The target is a phycobilisome protein from Cyanobacteriota.

Target sequence: MLSRARKLGIEAEGRYAAESELVFWEEYAASFALRREAYRHLRAAEKQIVEQTQAKLAALYPKFFQQGNQDLSTKWKTDTLRVLRHCATAVLTADSDRFRENFLVWFQTLMQAFAMQEQCNRTYELLQTEVKRLLPPAEATLVCEALELSRQILGETAQR

Starting binder sequence: SKEERERLLKALTAIFDTLYEYILNPSKEKEEYVEKQIKKIKDKEVKKELEDFWEDFKEWMNS

Computed backbone of the complex, before any changes:
């Protein structure tokens, strides 16, 4: 939304700028109450979502957090909290393009460098399951859209 | 009312752009910038709501 609004303002002729800004504002205002509640509920459930996801990953994949002698559970939690907080911000601002370009594309290169794509697929699948269980359906839909974008980008198998 | 909407949209855009940078690198400079933008908002109800949101956001991103 914000990236789209800025792009429209740059590209619009003077006579159309006020109309496009009005339409944009009306669309955002119509969804704002839902987006704010989704943000607030996600923030409130963050600990439960992350801890339940971590427990389920450990149960389903006993070595998920082990890589050689390294225990990855703390790094996984830090990274997952960071992605989740970016997801919440993307939901609130209605700006998945900025979420993709400013964060996910960059974080994707890190996940590829560490060969963590399968772990990301499992993580962001299970996060969506937990969100659907804990949030009202309309809110869960918005949050899971951001989490699915995260899964697709961070879990993407490199072209090779 | 058109001028008020445009002013509010500009303030919201500035605030929301800063939120993304704040998550990556929290700083007092960014906090002061957001708070300055909120103070420019004339509608008391919107201003109060953004102030409450911003305090919660700061708390969350630094937890």
């Amino acid at each position: 939304m914000l990236s789209r609004a800025r792009k429209l303002g740059i590209e619009a002729e003077g006579r159309y700028a006020a109309e496009s800004e009005l339409v944009f504002w009306e669309e955002y205002a119509a969804s704002f109450a839902l987006r704010r509640e989704a943000y607030r509920h996600l923030r409130a459930a963050e600990k439960q979502i992350v801890e339940q996801t971590q427990a389920k990953l450990a149960a389903l994949y006993p070595k998920f957090f082990q890589q050689g002698n390294q225990d990855l559970s703390t790094k996984w939690k830090t990274d997952t909290l960071r992605v989740l907080r970016h997801c919440a911000t993307a939901v609130l601002t209605a700006d998945s393009d900025r979420f993709r370009e400013n964060f996910l594309v960059w974080f994707q290169t890190l996940m590829q460098a560490f060969a963590m794509q399968e772990q990301c697929n499992r993580t962001y699948e299970l996060l969506q399951t937990e969100v659907k269980r804990l949030l009202p359906p309309a809110e869960a839909t918005l949050v899971c859209e951001a989490l699915e974008l995260s899964r697709q980008i961070l879990g993407e198998t490199a072209q090779r | 009312s058109k001028e008020e909407r445009e002013r509010l949209l500009k303030a919201l855009t500035a605030i929301f752009d800063t939120l993304y940078e704040y998550i990556l690198n929290p700083s007092k400079e960014k906090e002061e910038y957001v708070e300055k933008q909120i103070k420019k908002i004339k509608d008391k109800e919107v201003k109060k709501e953004l102030e409450d949101f911003w305090e919660d956001f700061k708390e969350w991103m630094n937890s």

All structures and outcomes here are computed, so any gain or loss in binding is a prediction rather than a laboratory measurement.

What happens on changing Y to R at position 20, in the binder's first helix? The variant ranks far worse than the starting design, which remains the reference. The tyrosine lies against the target's T89, A90, T93, R98 and F99 and hydrogen bonds to T93. With arginine, no reliable bound arrangement emerges, perhaps because a positive charge sits poorly beside R98.

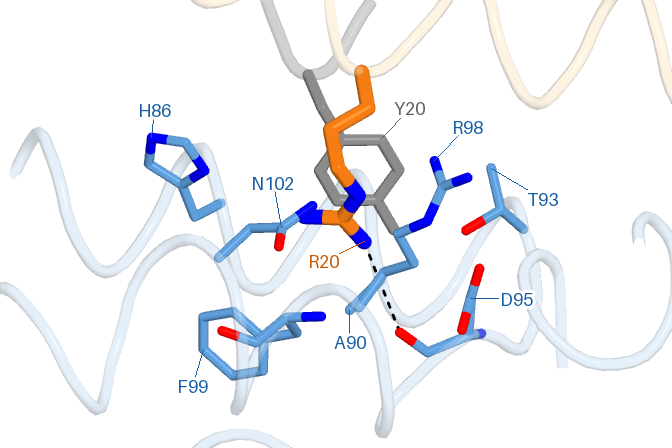
Y to R at position 20 near the target's T93, R98 and F99, with the old side chain gray, the new one orange and target residues blue. Here and below, any dashes link polar atoms that lie close in one sampled model; a bond that most other predictions lack is treated as absent in the text.

How does L to R at position 9, earlier in that helix, compare? It ranks lower and is dropped. The leucine has no consistent contact with the target, yet the variant's placement becomes uncertain, so lost contacts do not explain the result.

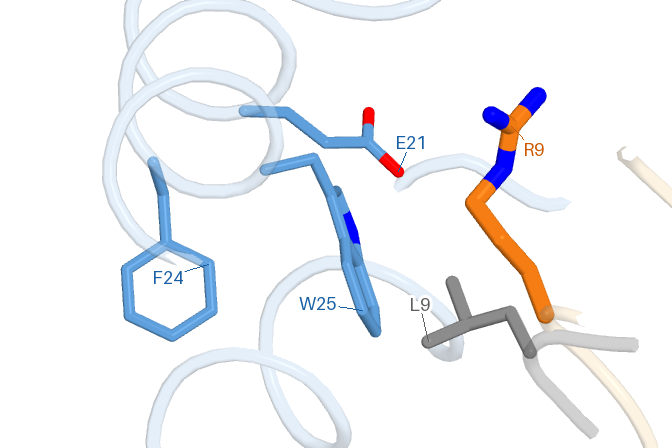
L to R at position 9, with the target's E21, F24 and W25.

What about I to Q at position 23, near the end of the first helix? This ranks higher and becomes the reference. Isoleucine rests against the target's H86 and T89. Glutamine keeps both contacts and adds hydrogen bonds to T89 and the backbone of R85. Its amide plausibly helps in this setting, even though the binder's L19 loses its hold on T89.

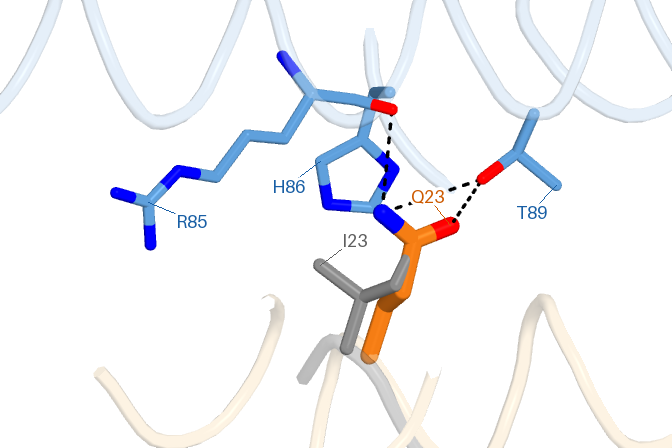
I to Q at position 23, with the target's R85, H86 and T89.

What comes of combining E to S at position 6 with F to I at position 57 and M to D at position 61, both in the third helix? The variant ranks far lower, and all three changes are discarded. The original residues touch the target's A17, Y39 and R85, respectively. The variant cannot be placed with confidence, and no single change can be blamed.

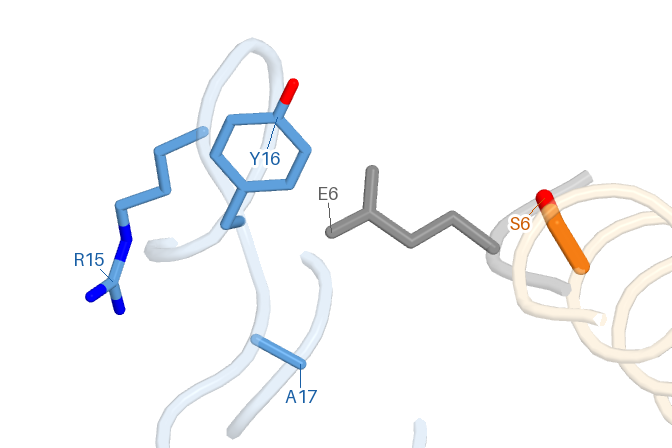
E to S at position 6, with the target's R15, Y16 and A17.

And F to R at position 16, together with Q to M at position 23 and W to R at position 60? This set also ranks far worse, leaving the reference as it is. The binder's F16 meets the target's M1, L2, Y28 and T93, while its W60 nestles among Y39, R43, E46, R85 and A88. Both rings give way to positive charges and position 23 loses its amide. Any of these could explain why no convincing complex is predicted.

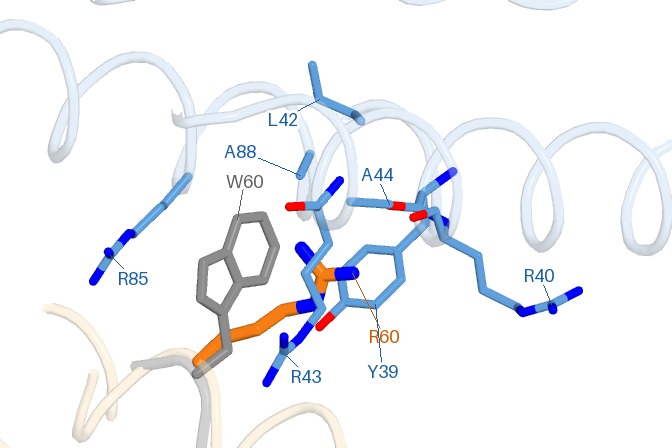
W to R at position 60, with the variant laid onto the earlier design's pose, near the target's Y39, R43, R85 and A88.

What does F to T at position 16 do alone? It ranks far lower and is not kept. Of the phenylalanine's partners on the target, threonine reaches only T93, giving up M1, L2 and Y28. This largely nonpolar patch seems to need a big hydrophobic side chain.

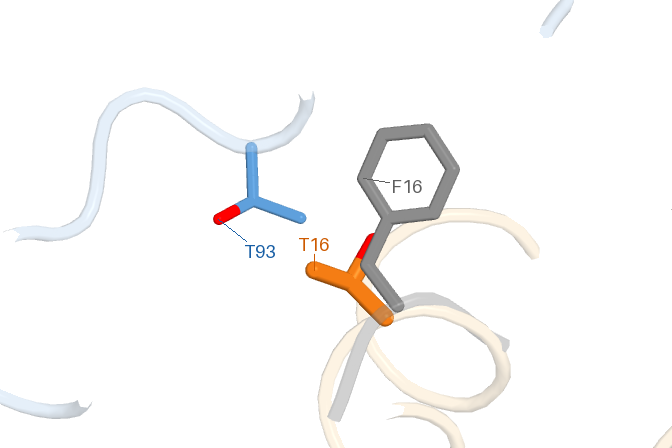
F to T at position 16, with the old binder laid onto the new pose, beside the target's T93.

How does L to F at position 9 fare? The variant ranks better and takes over as the reference. In the outgoing reference, the leucine touches the target's W25, whereas phenylalanine reaches both W25 and L22. The broader ring probably buries more of this hydrophobic surface.

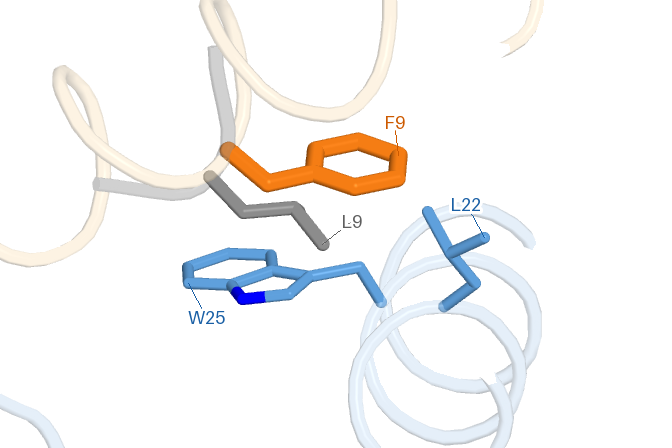
L to F at position 9, with the target's L22 and W25.

What if the next change is F to K at position 9? The design ranks worse, so phenylalanine stays. Lysine still lies along the target's W25 but loses L22, and the binder's E6 comes close to the similarly charged E21 of the target. A flexible, charged chain appears to be a poor substitute for the ring.

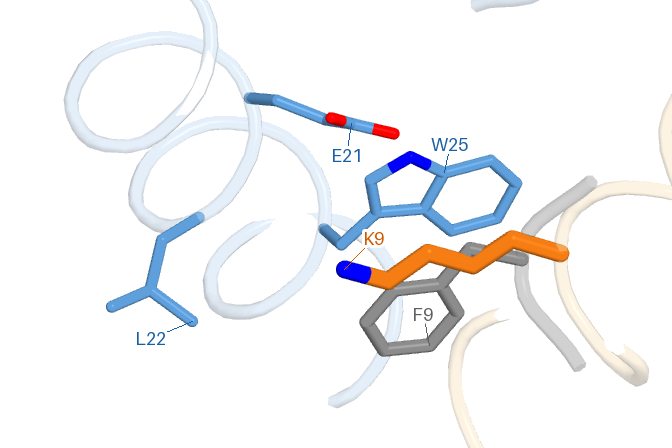
F to K at position 9, with the target's E21, L22 and W25.

Where does T to V at position 13, midway along the first helix, leave the design? It ranks about the same, and the reference is unchanged. Threonine only grazes the target's L2 and W25, while the similarly shaped valine settles against L2. Meanwhile the binder's Y20 and L24 lose some contacts, which may offset that gain.

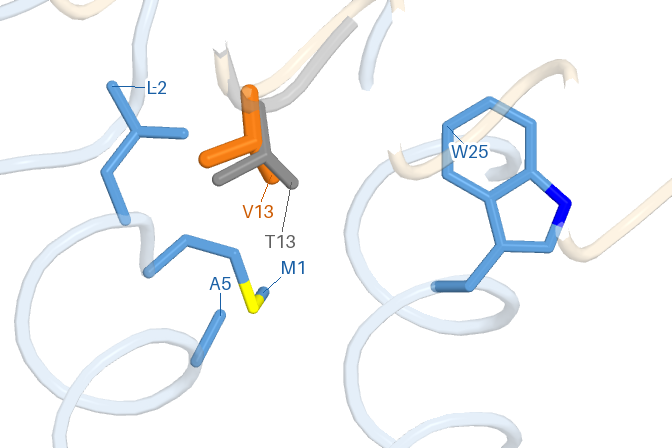
T to V at position 13, with the target's M1, L2, A5 and W25.

What follows from L to T at position 19? The variant ranks far worse and is set aside. Leucine just brushes the target's T89 and T93, and threonine brushes only T89. Other contacts slip too, including the binder's Q23 resting on T89 and a hydrogen bond from its S63 to the target's R85. The leucine may support the binder's own shape, since threonine is smaller and less suited to a helix.

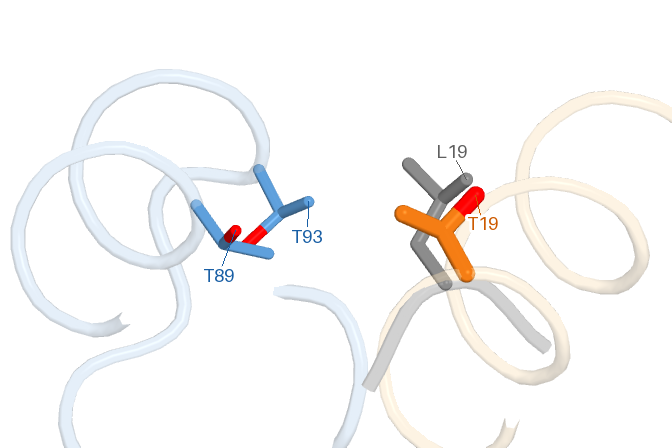
L to T at position 19, with the target's T89 and T93.

How about Y to Q at position 20? This one ranks higher and is the new reference. Tyrosine spreads across the target's T89, T93, D95, R98 and F99, with hydrogen bonds to T93 and the backbones of A90 and D95. Glutamine instead lies against R98 and hydrogen bonds to its backbone and to N102, which the binder's E21 now bonds to as well. The site evidently needs no ring, and a neutral amide may suit it by offering hydrogen bonds without arginine's charge.

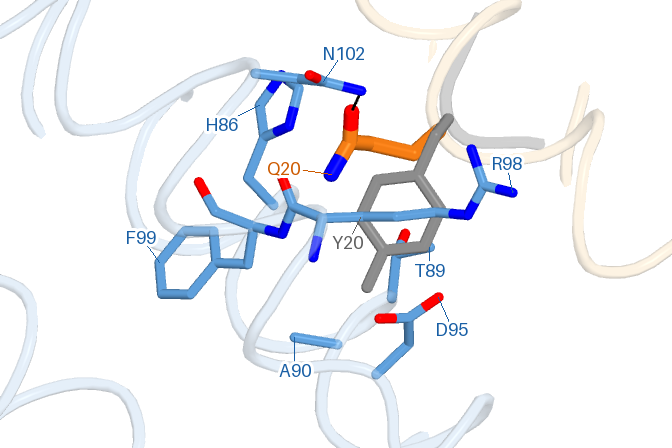
Y to Q at position 20, with the target's T89, D95, R98, F99 and N102.

What is the effect of F to T at position 9? It ranks lower, and phenylalanine is retained. Threonine still touches the target's L22 and W25 and adds its E21, while the binder's E21 gains a salt bridge to the target's R98. The contacts alone do not explain the drop, though a small side chain presumably buries less surface.

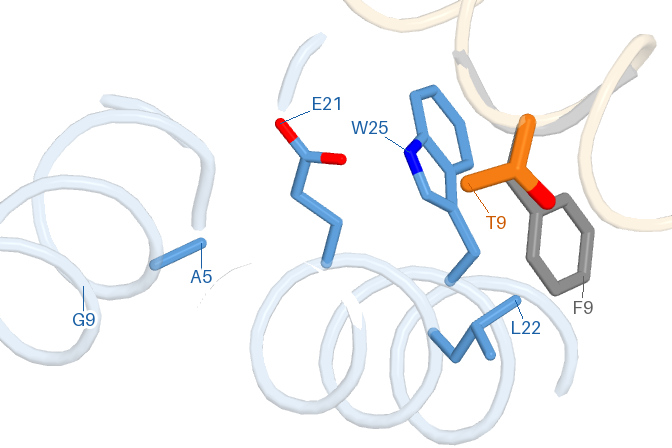
F to T at position 9, with the target's E21, L22 and W25.

Over on the third helix, what does D to L at position 56 bring? The variant ranks far lower and is not carried forward. Aspartate forms a salt bridge with the target's R43, whereas leucine can only lean against it. The binder's E59 picks up a bridge to R43, but apparently does not make up for the missing charge at position 56.

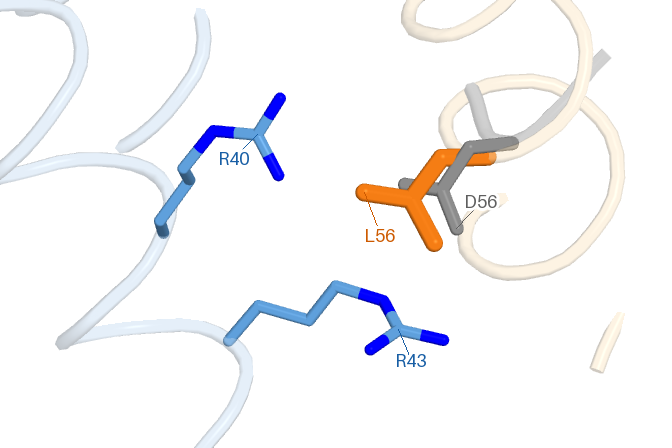
D to L at position 56, with the target's R40 and R43.

What about its neighbor, with F to H at position 57? The variant ranks level with the reference, which stays. Phenylalanine makes only glancing contact with the target's Y39 and T89, while histidine hydrogen bonds to Y39. The binder's D56 gains a salt bridge to the target's R36 but no longer rests against R43, so gains and losses may cancel.

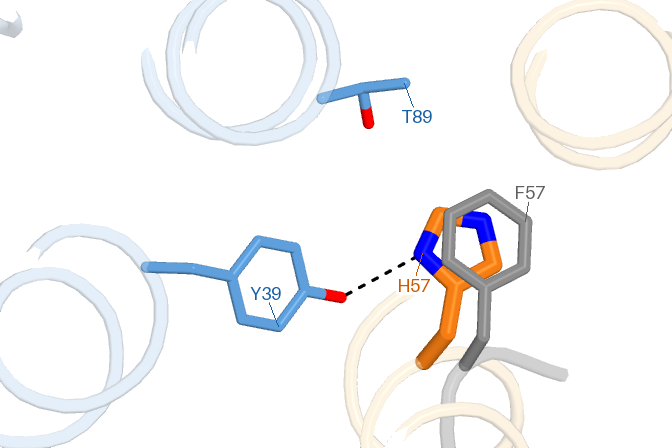
F to H at position 57, with the target's Y39 and T89.

How does E to R at position 6 turn out? The ranking hardly moves, and the change is left out. Glutamate has no lasting contact in this reference, and arginine reaches the target's L22. That even a charge reversal is tolerated suggests a peripheral position.

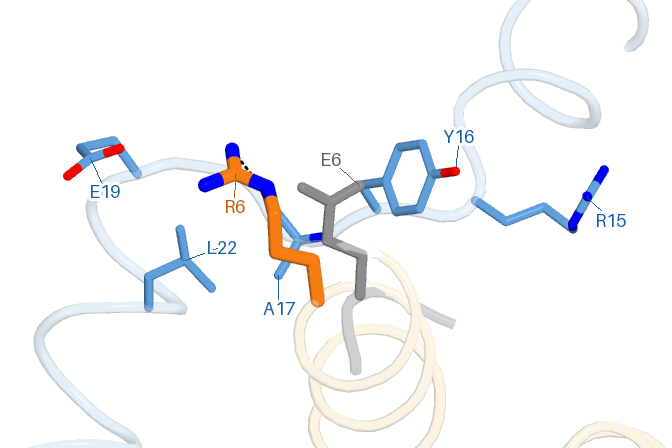
E to R at position 6, with the target's A17, E19 and L22.

What happens when R to K at position 5, D to E at position 56 and F to H at position 57 come together? The variant ranks better, and all three enter the reference. Lysine only skims the target's E26, where arginine forms a salt bridge. The longer acid at position 56 bridges to the target's R36 as well as R43 and lies against Y39, to which the histidine hydrogen bonds. The binder's E59 also pairs with R43. Histidine alone makes no difference, so glutamate's reach is a plausible contributor, but no variant isolates it.

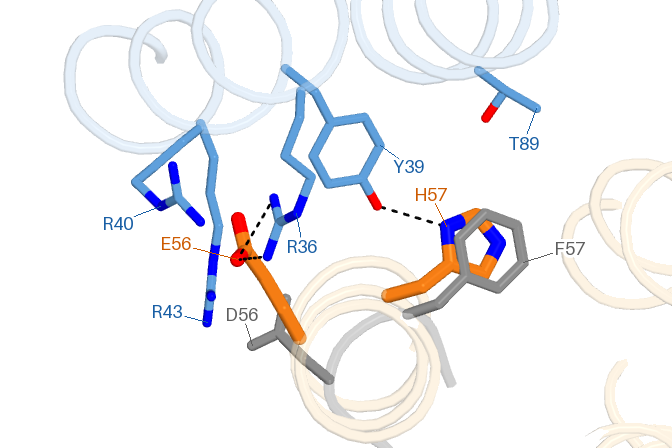
D to E at position 56 and F to H at position 57, with the target's R36, Y39, R40, R43 and T89.

Where do Q to S at position 20, E to L at position 56 and E to K at position 59 rank together? They rank worse, and none is kept. Serine stays against the target's R98 but loses the hydrogen bond to N102. Leucine touches the target's Y39, R40 and R43 without forming salt bridges, and lysine puts a positive charge beside R43 where there was a negative one. Each is a credible cost, though their shares cannot be separated.

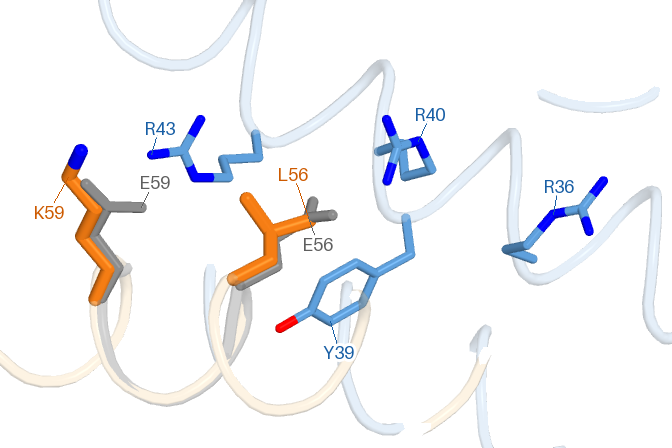
E to L at position 56 and E to K at position 59, with the target's R36, Y39, R40 and R43.

What does Q to I at position 23, a return to the starting residue, do now? It ranks about the same, so glutamine remains. Isoleucine sits against the target's H86 and T89 without the hydrogen bonds, while the binder's Q20 and L24 gain contacts with the target's F99 and F103. Glutamine's earlier advantage seems to depend on the surrounding sequence.

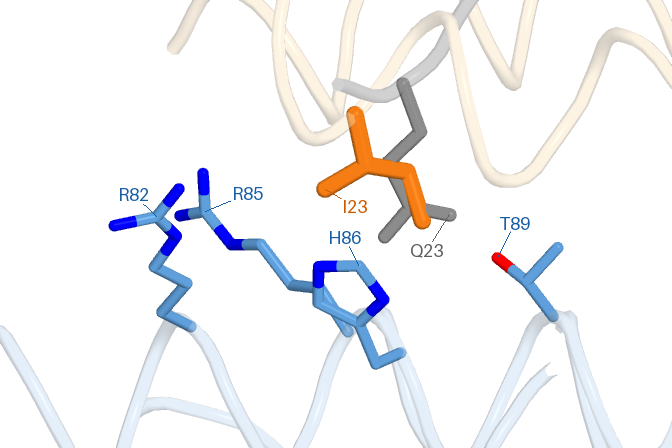
Q to I at position 23, with the target's R82, R85, H86 and T89.

The best design overall ranks far higher than the start and has a confidently predicted interface. It carries R to K at position 5, L to F at position 9, Y to Q at position 20, I to Q at position 23, D to E at position 56 and F to H at position 57.

Final binder sequence: SKEEKERLFKALTAIFDTLQEYQLNPSKEKEEYVEKQIKKIKDKEVKKELEDFWEEHKEWMNS

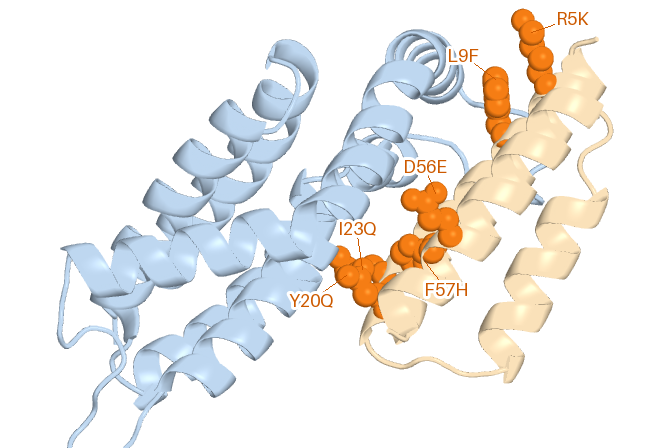
The whole final complex, with the target pale blue, the binder pale orange and the side chains that differ from the start as orange spheres.

The predictions favor a binder whose first helix offers large hydrophobic side chains: phenylalanine at position 9 against the target's L22 and W25, and at position 16 against W25, Y28 and T93. They also favor keeping leucine at position 19, despite its light contact. Farther along, a neutral amide at position 20 suits the target's R98 and N102, while position 23 accepts glutamine or isoleucine in the final setting. The binder's D17 pairs with the target's R6 and R98 in the model, but is never varied.

On the third helix, the predictions favor an acid at position 56 facing the target's R36 and R43, with glutamate in the best design and the binder's E59 in support. The binder's F53 and W60 flank the target's Y39 and look like anchors, though neither is changed alone. Positions 6, 13 and 57 tolerate the single changes tried. The choices to avoid, by these predictions, are threonine at positions 9, 16 and 19, positive charge at positions 9 and 20, and a nonpolar replacement for the acid at position 56.